# Antibody variants against a Bacillaceae replication protein

The target was a replication protein from Bacillaceae, or possibly one domain of it.

Target sequence: MAKYRMIQTNFWTNPIVSEEMTPEDKYFFLYLLTNPHTTQIGIYRITKKQMAFDTGYSIETIHSLMDRMDRHHDVIRYNPDTRELAIKNWGKYNLHKGGKPINDCIISELQEVQDTSLIPYI

Starting antibody Fv, numbered sequentially along each chain (H: marks heavy-chain residues and L: light-chain residues; target residues have no prefix): VH: EVQLVQSGAEVKKPGESLKISCKGSGYTFTRYGISWVRQMPGKGLEWMGFIRPSSGRTNYAPSFQGQVTISADKSISTAYLQWSSLKASDTAMYYCARHARLGHSYVLASWGQGTLVTVSS VL: DIQMTQSPSSLSASVGDRVTITCRASQSISSHLAWYQQKPGKAPKLLIYAASSLQSGVPSRFSGSGSGTDFTLTISSLQPEDFATYYCQQNLMSTLTFGQGTKVEIK

In silico complex, binder last:
């Protein structure tokens, strides 16, 4: 579980976020970028039930939010079989601080990815 | 002013290919998605699918998946709808429309003038 | 996919009449509903977004209401330019769907 996750302030100036996303979409996208299940690589395992619990939305609302993030906004990919979520262009939202511990974490996390087709999107 | 200008009417035979166009102007073309909407003679509106021009990502209505191809050329601010093999049942008016966010909603805010496609023997 | 059912499929009305058109979604769409007007030979025009918000330039005689599965478009006093076909559309999901349309004709 991540203790904290830093987000670049240019999140708010990204045209997709600022002009395309509704307030509900912005909240949910921030949730996906910052929840405790997030990883250094931007691919992590999470269920839609966990998303509903964390955000306070119904499971039906989570289905619609996930569909919009994936198919309309094109900012995520989700594998429902492996329960793996990938944030497209993850580095755009989260700066990696260099150094060996972070690089070792990245290598370890990449080795644990089940759906390797998600890796090109981060 | 946002404008979507579509290519002209088409008269085709079954089995022929076709690619119709929708050129956007008056806005940043890559920032907003484009939908295609079919209206068969005397019938209602049917959403066919969507493209995000910045990435080329498409999303199709289930009944149109595999039946048409939506594409875009962002260098000339143009979206396309194409068939590899037309059927008589493809006879319809085809609209392109630009997506917009208004408040807490997504809408088809700006529409092209339509392209009439007639497919007959 | 979410099915949208409009009622009635057509109606006849006189100038000055109050006109009510309904739209039902096959599942809850909250307030993610738009209304469009289409005149013969013309592209559709957005009237209402977010179930009840008027698009810029749309006369105040048009109003929308509803949430969840049941929605209403009302024209408080029908004008000659309002004879057209009206479509609802859900925009909750990325696969947008239209209602089948309601034709408003001169009585």
């Amino acid at each position: 579980m991540a203790k904290y996750r830093m987000i670049q302030t240019n999140f708010w100036t990204n045209p997709i976020v600022s002009e395309e996303m509704t307030p509900e979409d912005k909240y949910f996208f921030l949730y996906l970028l910052t929840n405790p299940h997030t990883t250094q690589i931007g691919i992590y395992r999470i269920t839609k039930k966990q998303m509903a619990f964390d955000t306070g939305y119904s499971i039906e609302t989570i289905h619609s939010l996930m569909d919009r993030m994936d198919r309309h906004h094109d900012v995520i990919r989700y594998n429902p079989d492996t329960r793996e979520l990938a944030i497209k262009n993850w580095g755009k939202y989260n700066l990696h601080k260099g150094g060996k511990p972070i690089n070792d974490c990245i290598i370890s996390e990449l080795q644990e990815v089940q759906d390797t087709s998600l890796i090109p999107y981060i | 002013e946002v404008q979507l200008v579509q290519s002209g009417a088409e008269v085709k035979k079954p089995g022929e290919s076709l690619k119709i166009s929708c050129k956007g102007s008056g806005y940043t073309f890559t920032r907003y998605g484009i939908s295609w909407v079919r209206q068969m003679p005397g019938k209602g509106l049917e959403w066919m699918g969507f493209i995000r021009p910045s990435s080329g990502r498409t999303n199709y209505a289930p009944s149109f998946q595999g039946q048409v191809t939506i594409s875009a050329d962002k260098s000339i601010s143009t979206a396309y709808l194409q068939w590899s093999s037309l059927k008589a049942s493809d006879t319809a008016m085809y609209y392109c429309a630009r997506h917009a966010r208004l408040g807490h909603s997504y809408v088809l805010a700006s529409w092209g003038q339509g392209t009439l496609v007639t497919v007959s023997s | 996919d979410i099915q949208m059912t409009q009622s009635p499929s057509s109606l006849s009305a006189s100038v000055g009449d109050r006109v009510t058109i309904t739209c039902r979604a096959s599942q809850s769409i909250s307030s993610h509903l738009a209304w469009y007007q289409q005149k013969p030979g013309k592209a559709p025009k957005l009237l209402i977004y977010a179930a009840s918000s008027l698009q810029s330039g749309v006369p105040s005689r048009f109003s929308g209401s509803g949430s969840g599965t049941d929605f209403t478009l009302t024209i408080s006093s029908l004008q000659p330019e309002d004879f057209a076909t009206y479509y609802c559309q859900q925009n909750l999901m990325s696969t947008l769907t239209f209602g089948q349309g309601t034709k408003v004709e001169i009585k």

All structures described here, and every gain, loss or lack of change in binding, were computed rather than measured.

1. The first variant was H:Y32F/L:S94M. H:Y32, in CDR-H1, hydrogen-bonded to E19 and lay against E20, while L:S94, in CDR-L3, bonded to D67 through both backbone and side chain and touched R71. Computed binding went down, so the starting design remained the parent sequence. H:F32 made no lasting contact, and L:M94 rested against D67, R71 and H72 but kept only the backbone bond. Each replacement removed a hydroxyl that had paired with a carboxylate, a plausible cost in either place.

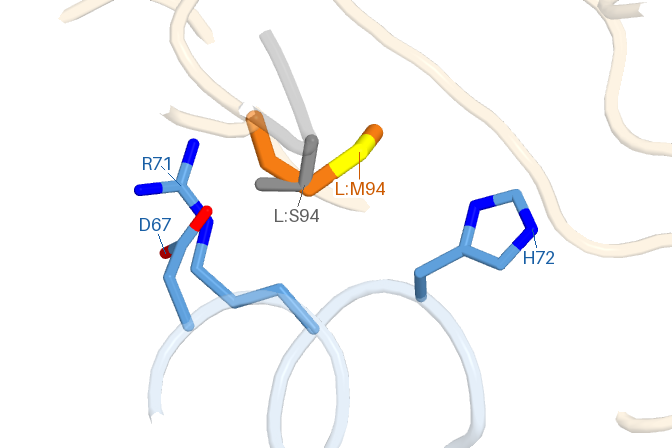
L:S94M near D67, R71 and H72, with the old side chain gray, the new one orange and target residues blue. Dashes in these pictures mark polar contacts in a single prediction; a bond that most other predictions lack is treated as absent in the text.

2. Next came H:R31S/H:G103H. H:R31, in CDR-H1, formed a salt bridge with E19 and touched P15; H:G103, in CDR-H3, only grazed T22 and P23. The variant was far less likely to bind, by the model, and was dropped. It could not be placed reliably on the target. Serine cannot supply the salt bridge, and histidine may have crowded the loop, but these effects could not be separated.

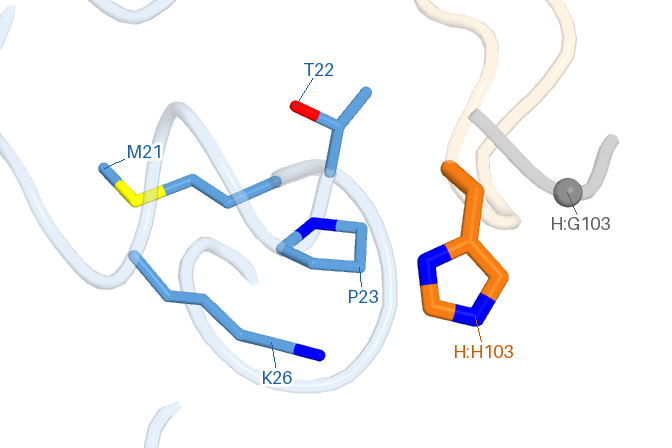
H:G103H, laid onto the parent's pose, with M21, T22, P23 and K26.

3. In H:G33L/H:H104N, the CDR-H1 glycine had no stable target contact, and the CDR-H3 histidine rested on P23. Predicted affinity rose, and this variant became the parent sequence. H:L33 packed against H72, which H:F50 and H:H99 no longer touched, and H:N104 lay against T22. Leucine may have offered the H72 ring a better-fitting nonpolar surface, although neither replacement was tried alone.

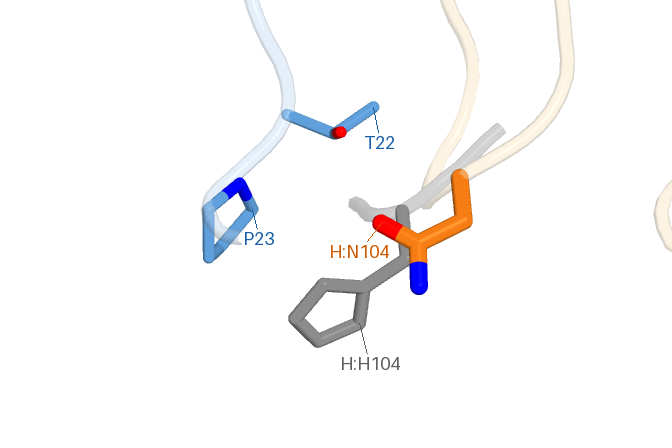
H:H104N with T22 and P23.

4. H:A100E/L:H32F changed residues in CDR-H3 and CDR-L1, neither of which was in steady contact with the target. Predicted binding was essentially unchanged, and the parent was kept. Neither new side chain engaged the target, consistent with the neutral result.

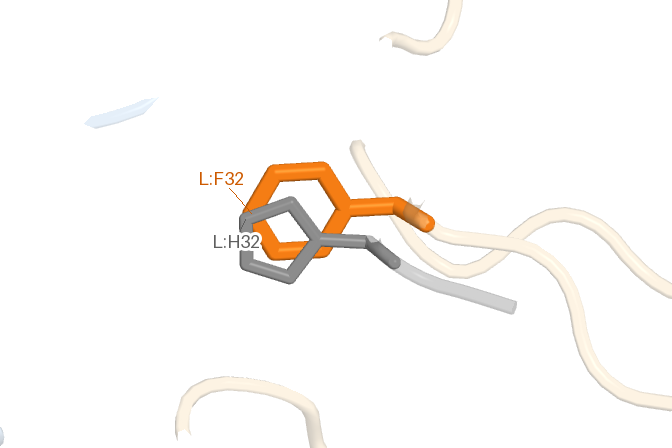
L:H32F, with no target residue close enough to be drawn.

5. L:H32F was then combined with a CDR-H3 replacement in H:V107G/L:H32F. Again, neither old residue had a lasting target contact. Computed binding went up, and both replacements were carried forward. H:G107 made no contact, but L:F32 now packed against T22 and R68, while H:R31, H:N59 and H:R101 gained packing on P15, R71 and E20, respectively. Since the same phenylalanine had not reached the target in variant 4, removing the valine may have let the loops settle differently.

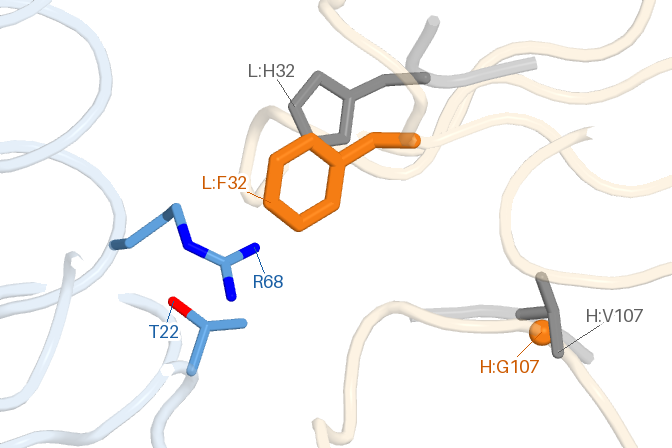
L:H32F and H:V107G with T22 and R68.

6. H:R31H/H:L33F replaced the arginine that paired with E19 and touched P15, along with the leucine on H72. Predicted affinity fell sharply, and the parent stood. H:F33 still met H72, but H:H31 lost its hold on the target. As in variant 2, a shorter, largely uncharged side chain at H:31 accompanied a large loss, suggesting that the salt bridge mattered. The bulkier phenylalanine may also have contributed.

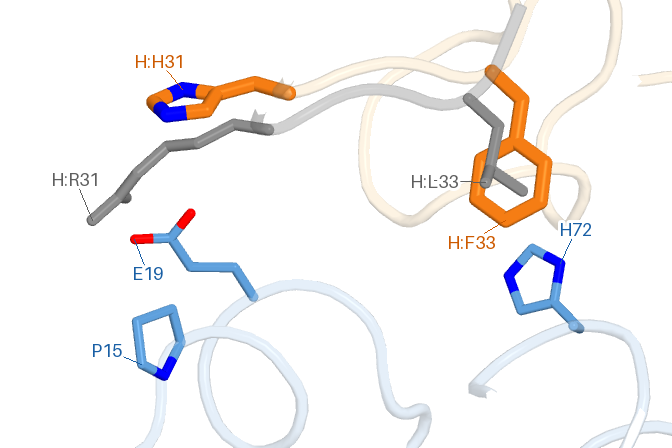
H:R31H and H:L33F with P15, E19 and H72.

7. In H:A100E/L:L92I, the alanine had no steady contact, while the CDR-L3 leucine packed on S64 and bonded to R68 through its backbone. Predicted binding was improved, making this the new parent sequence. L:I92 preserved the leucine's contacts and H:E100 stayed off the target, but H:Y106 gained a hydrogen bond to R68. A small adjustment of the loops is possible; the contacts of the replaced residues did not explain the gain.

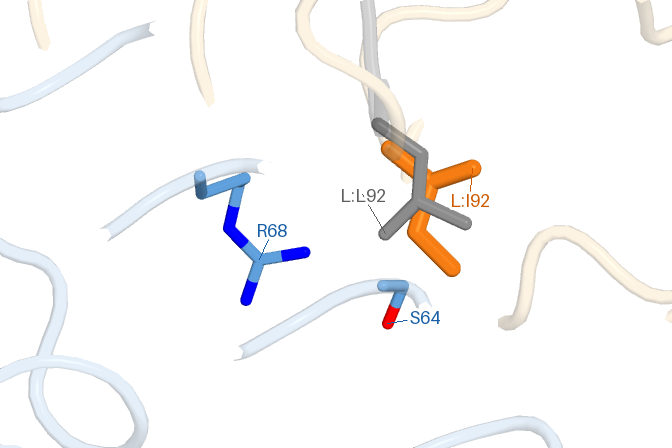
L:L92I with S64 and R68.

8. H:R52N/L:S94V altered two polar contacts. H:R52, in CDR-H2, formed a salt bridge with E20 and bonded to the H72 backbone; L:S94 bonded to D67 and touched R71 and H72. The pair was predicted to weaken binding greatly and was discarded. No dependable pose emerged. Asparagine lacks arginine's reach and charge, and valine has no hydroxyl for D67, so either or both could have been responsible.

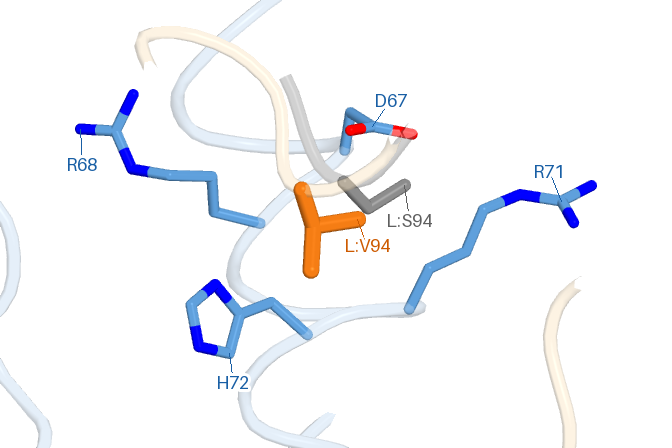
L:S94V, laid onto the parent's pose, with D67, R68, R71 and H72.

9. H:N59R/L:I92F put larger side chains in place of the CDR-H2 asparagine touching R71 and the isoleucine at S64 and R68. Computed binding went down, leaving the parent in place. H:R59 gained a salt bridge with D67, but both it and H:R57 sat near the positively charged R71. L:F92 reached E60, its backbone bond moved from R68 to S64, and H:Y106 lost its bond to R68. Charge repulsion and the disturbance around R68 probably outweighed the new contacts.

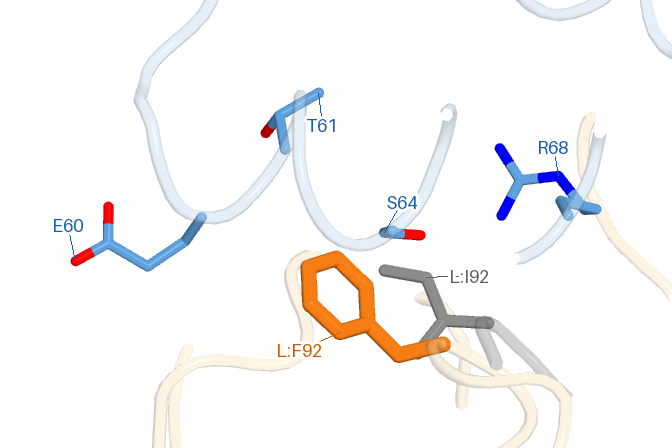
L:I92F with E60, T61, S64 and R68.

10. H:R57K/H:Y106F made two conservative replacements. H:R57, in CDR-H2, formed salt bridges with D70 and D74 and bonded to the D70 backbone, close to the like charge of R77. H:Y106, in CDR-H3, packed among T22, R68, H72 and H73 and hydrogen-bonded to D25, R68 and H73. Predicted affinity held about level, and the parent was retained. H:K57 kept the D74 bridge but let go of D70, and H:F106 kept the packing without the hydrogen bonds. A positive charge and an aromatic ring apparently supplied most of what these positions needed.

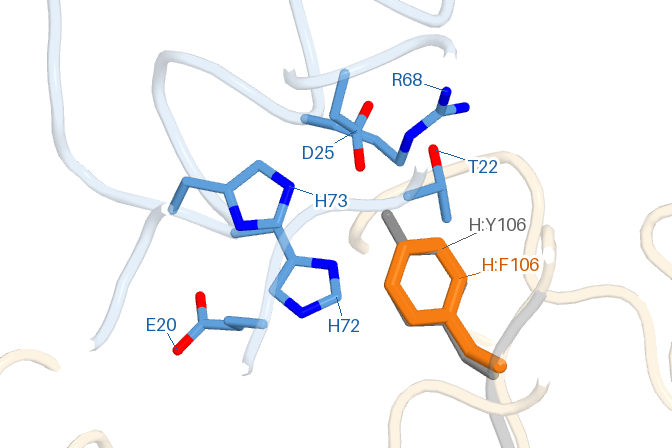
H:Y106F with E20, T22, D25, R68, H72 and H73.

11. H:R57A/L:I92Y replaced the arginine spanning D70 and D74 and the isoleucine resting on S64. Predicted binding was reduced, so neither replacement was kept. H:A57 scarcely reached D74. L:Y92 added a hydrogen bond to S64 and held the backbone bond to R68, but H:Y106 lost contact with R68 and its packing on H73. The missing charge was a likely cost, though an aromatic residue at L:92 had also accompanied disturbed H:Y106 contacts in variant 9.

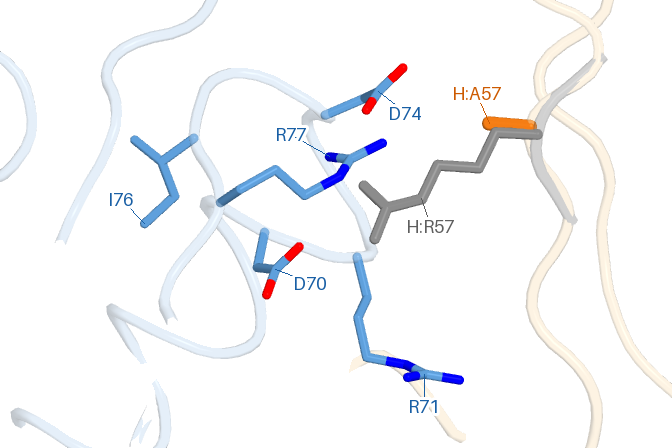
H:R57A with D70, R71, D74, I76 and R77.

12. H:R101T/H:N104H changed CDR-H3 alone. H:R101 bonded to the backbones of S18 and M21 and lay along E20, M21 and T22, near the positive K26; H:N104 by now only brushed T22 and P23. By the model, this variant was much less likely to bind, and it was set aside. H:T101 touched only E20, H:H104 packed on T22, and H:Y106 lost R68. Threonine was probably too short to follow this stretch of the target, although restoring the histidine may have added to the loss.

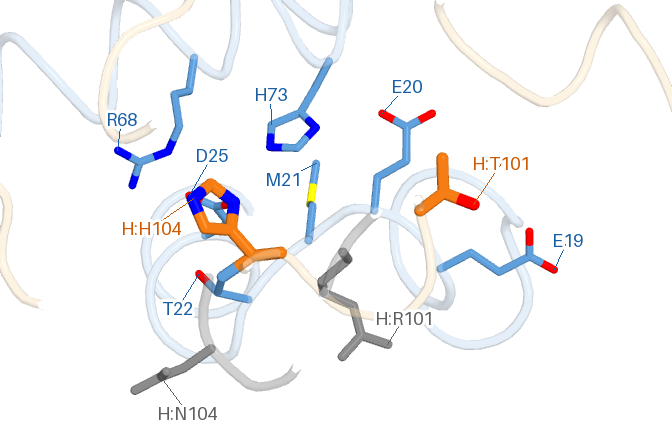
H:R101T and H:N104H with E19, E20, M21, T22, D25, R68 and H73.

13. H:R101K/H:Y106K put lysine in place of both the arginine running from S18 to T22 and the tyrosine nested among T22, R68, H72 and H73. The combination was predicted to weaken binding, and the parent remained. H:K101 formed salt bridges with E19 and E20, but H:K106 had no stable contact. Given that phenylalanine had been tolerated at H:106, losing the ring was the likelier cause.

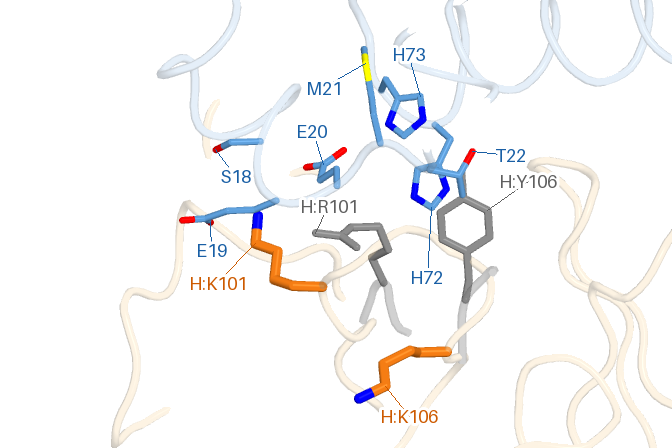
H:R101K and H:Y106K with S18, E19, E20, M21, T22, H72 and H73.

14. H:R101K/L:I92L again replaced the arginine bonded to the S18 and M21 backbones, and restored leucine beside S64 and R68. Computed binding stayed about the same, and the parent was kept. H:K101 packed on E20 and M21 without those backbone bonds, while L:L92 matched the isoleucine's contacts. H:Y106 lost its bonds to R68 and H73 but gained one to the E20 backbone. Lysine thus seemed acceptable at H:101, pointing to H:Y106K as the main liability in variant 13.

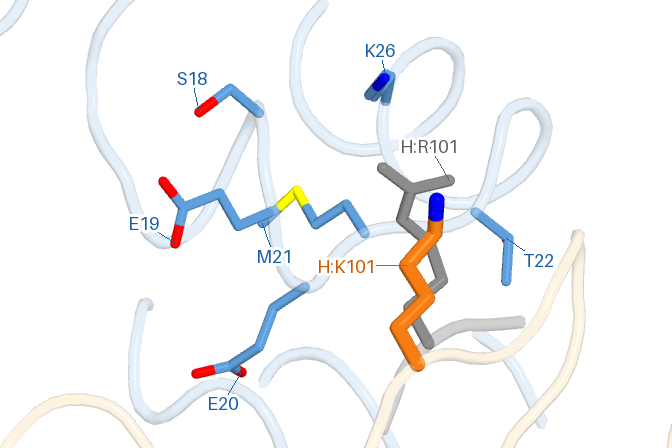
H:R101K with S18, E19, E20, M21, T22 and K26.

The best design overall was variant 7, carrying H:G33L/H:A100E/H:H104N/H:V107G/L:H32F/L:L92I. Its predicted binding was greatly improved over the start, and its interface was modelled with confidence.

Final sequence: VH: EVQLVQSGAEVKKPGESLKISCKGSGYTFTRYLISWVRQMPGKGLEWMGFIRPSSGRTNYAPSFQGQVTISADKSISTAYLQWSSLKASDTAMYYCARHERLGNSYGLASWGQGTLVTVSS VL: DIQMTQSPSSLSASVGDRVTITCRASQSISSFLAWYQQKPGKAPKLLIYAASSLQSGVPSRFSGSGSGTDFTLTISSLQPEDFATYYCQQNIMSTLTFGQGTKVEIK

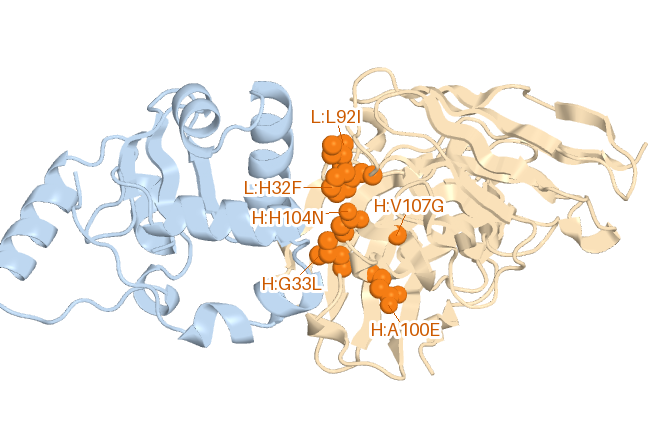
The whole final complex, with the target pale blue, the antibody pale orange and side chains that differ from the start as orange spheres.

Because replacements always came in pairs, preferences at single positions remain inferences. The predictions favored long, positively charged side chains facing the target's acidic surface: H:R31 at E19, H:R52 at E20, H:R57 at D70 and D74, and H:R101 along S18 to T22. Lysine appeared tolerable at H:57 and H:101. They also favored an aromatic ring at H:106 among T22, R68, H72 and H73, with its hydroxyl apparently optional. Around these sat leucine at H:33 against H72, phenylalanine at L:32 against R68 together with glycine at H:107, isoleucine or leucine at L:92 beside S64, and serine at L:94 bonded to D67.

The changes to avoid, by these predictions, were shortening or neutralizing those arginines, losing the H:106 ring, removing the hydroxyls at H:32 and L:94, placing an aromatic residue at L:92, and adding positive charge beside R71.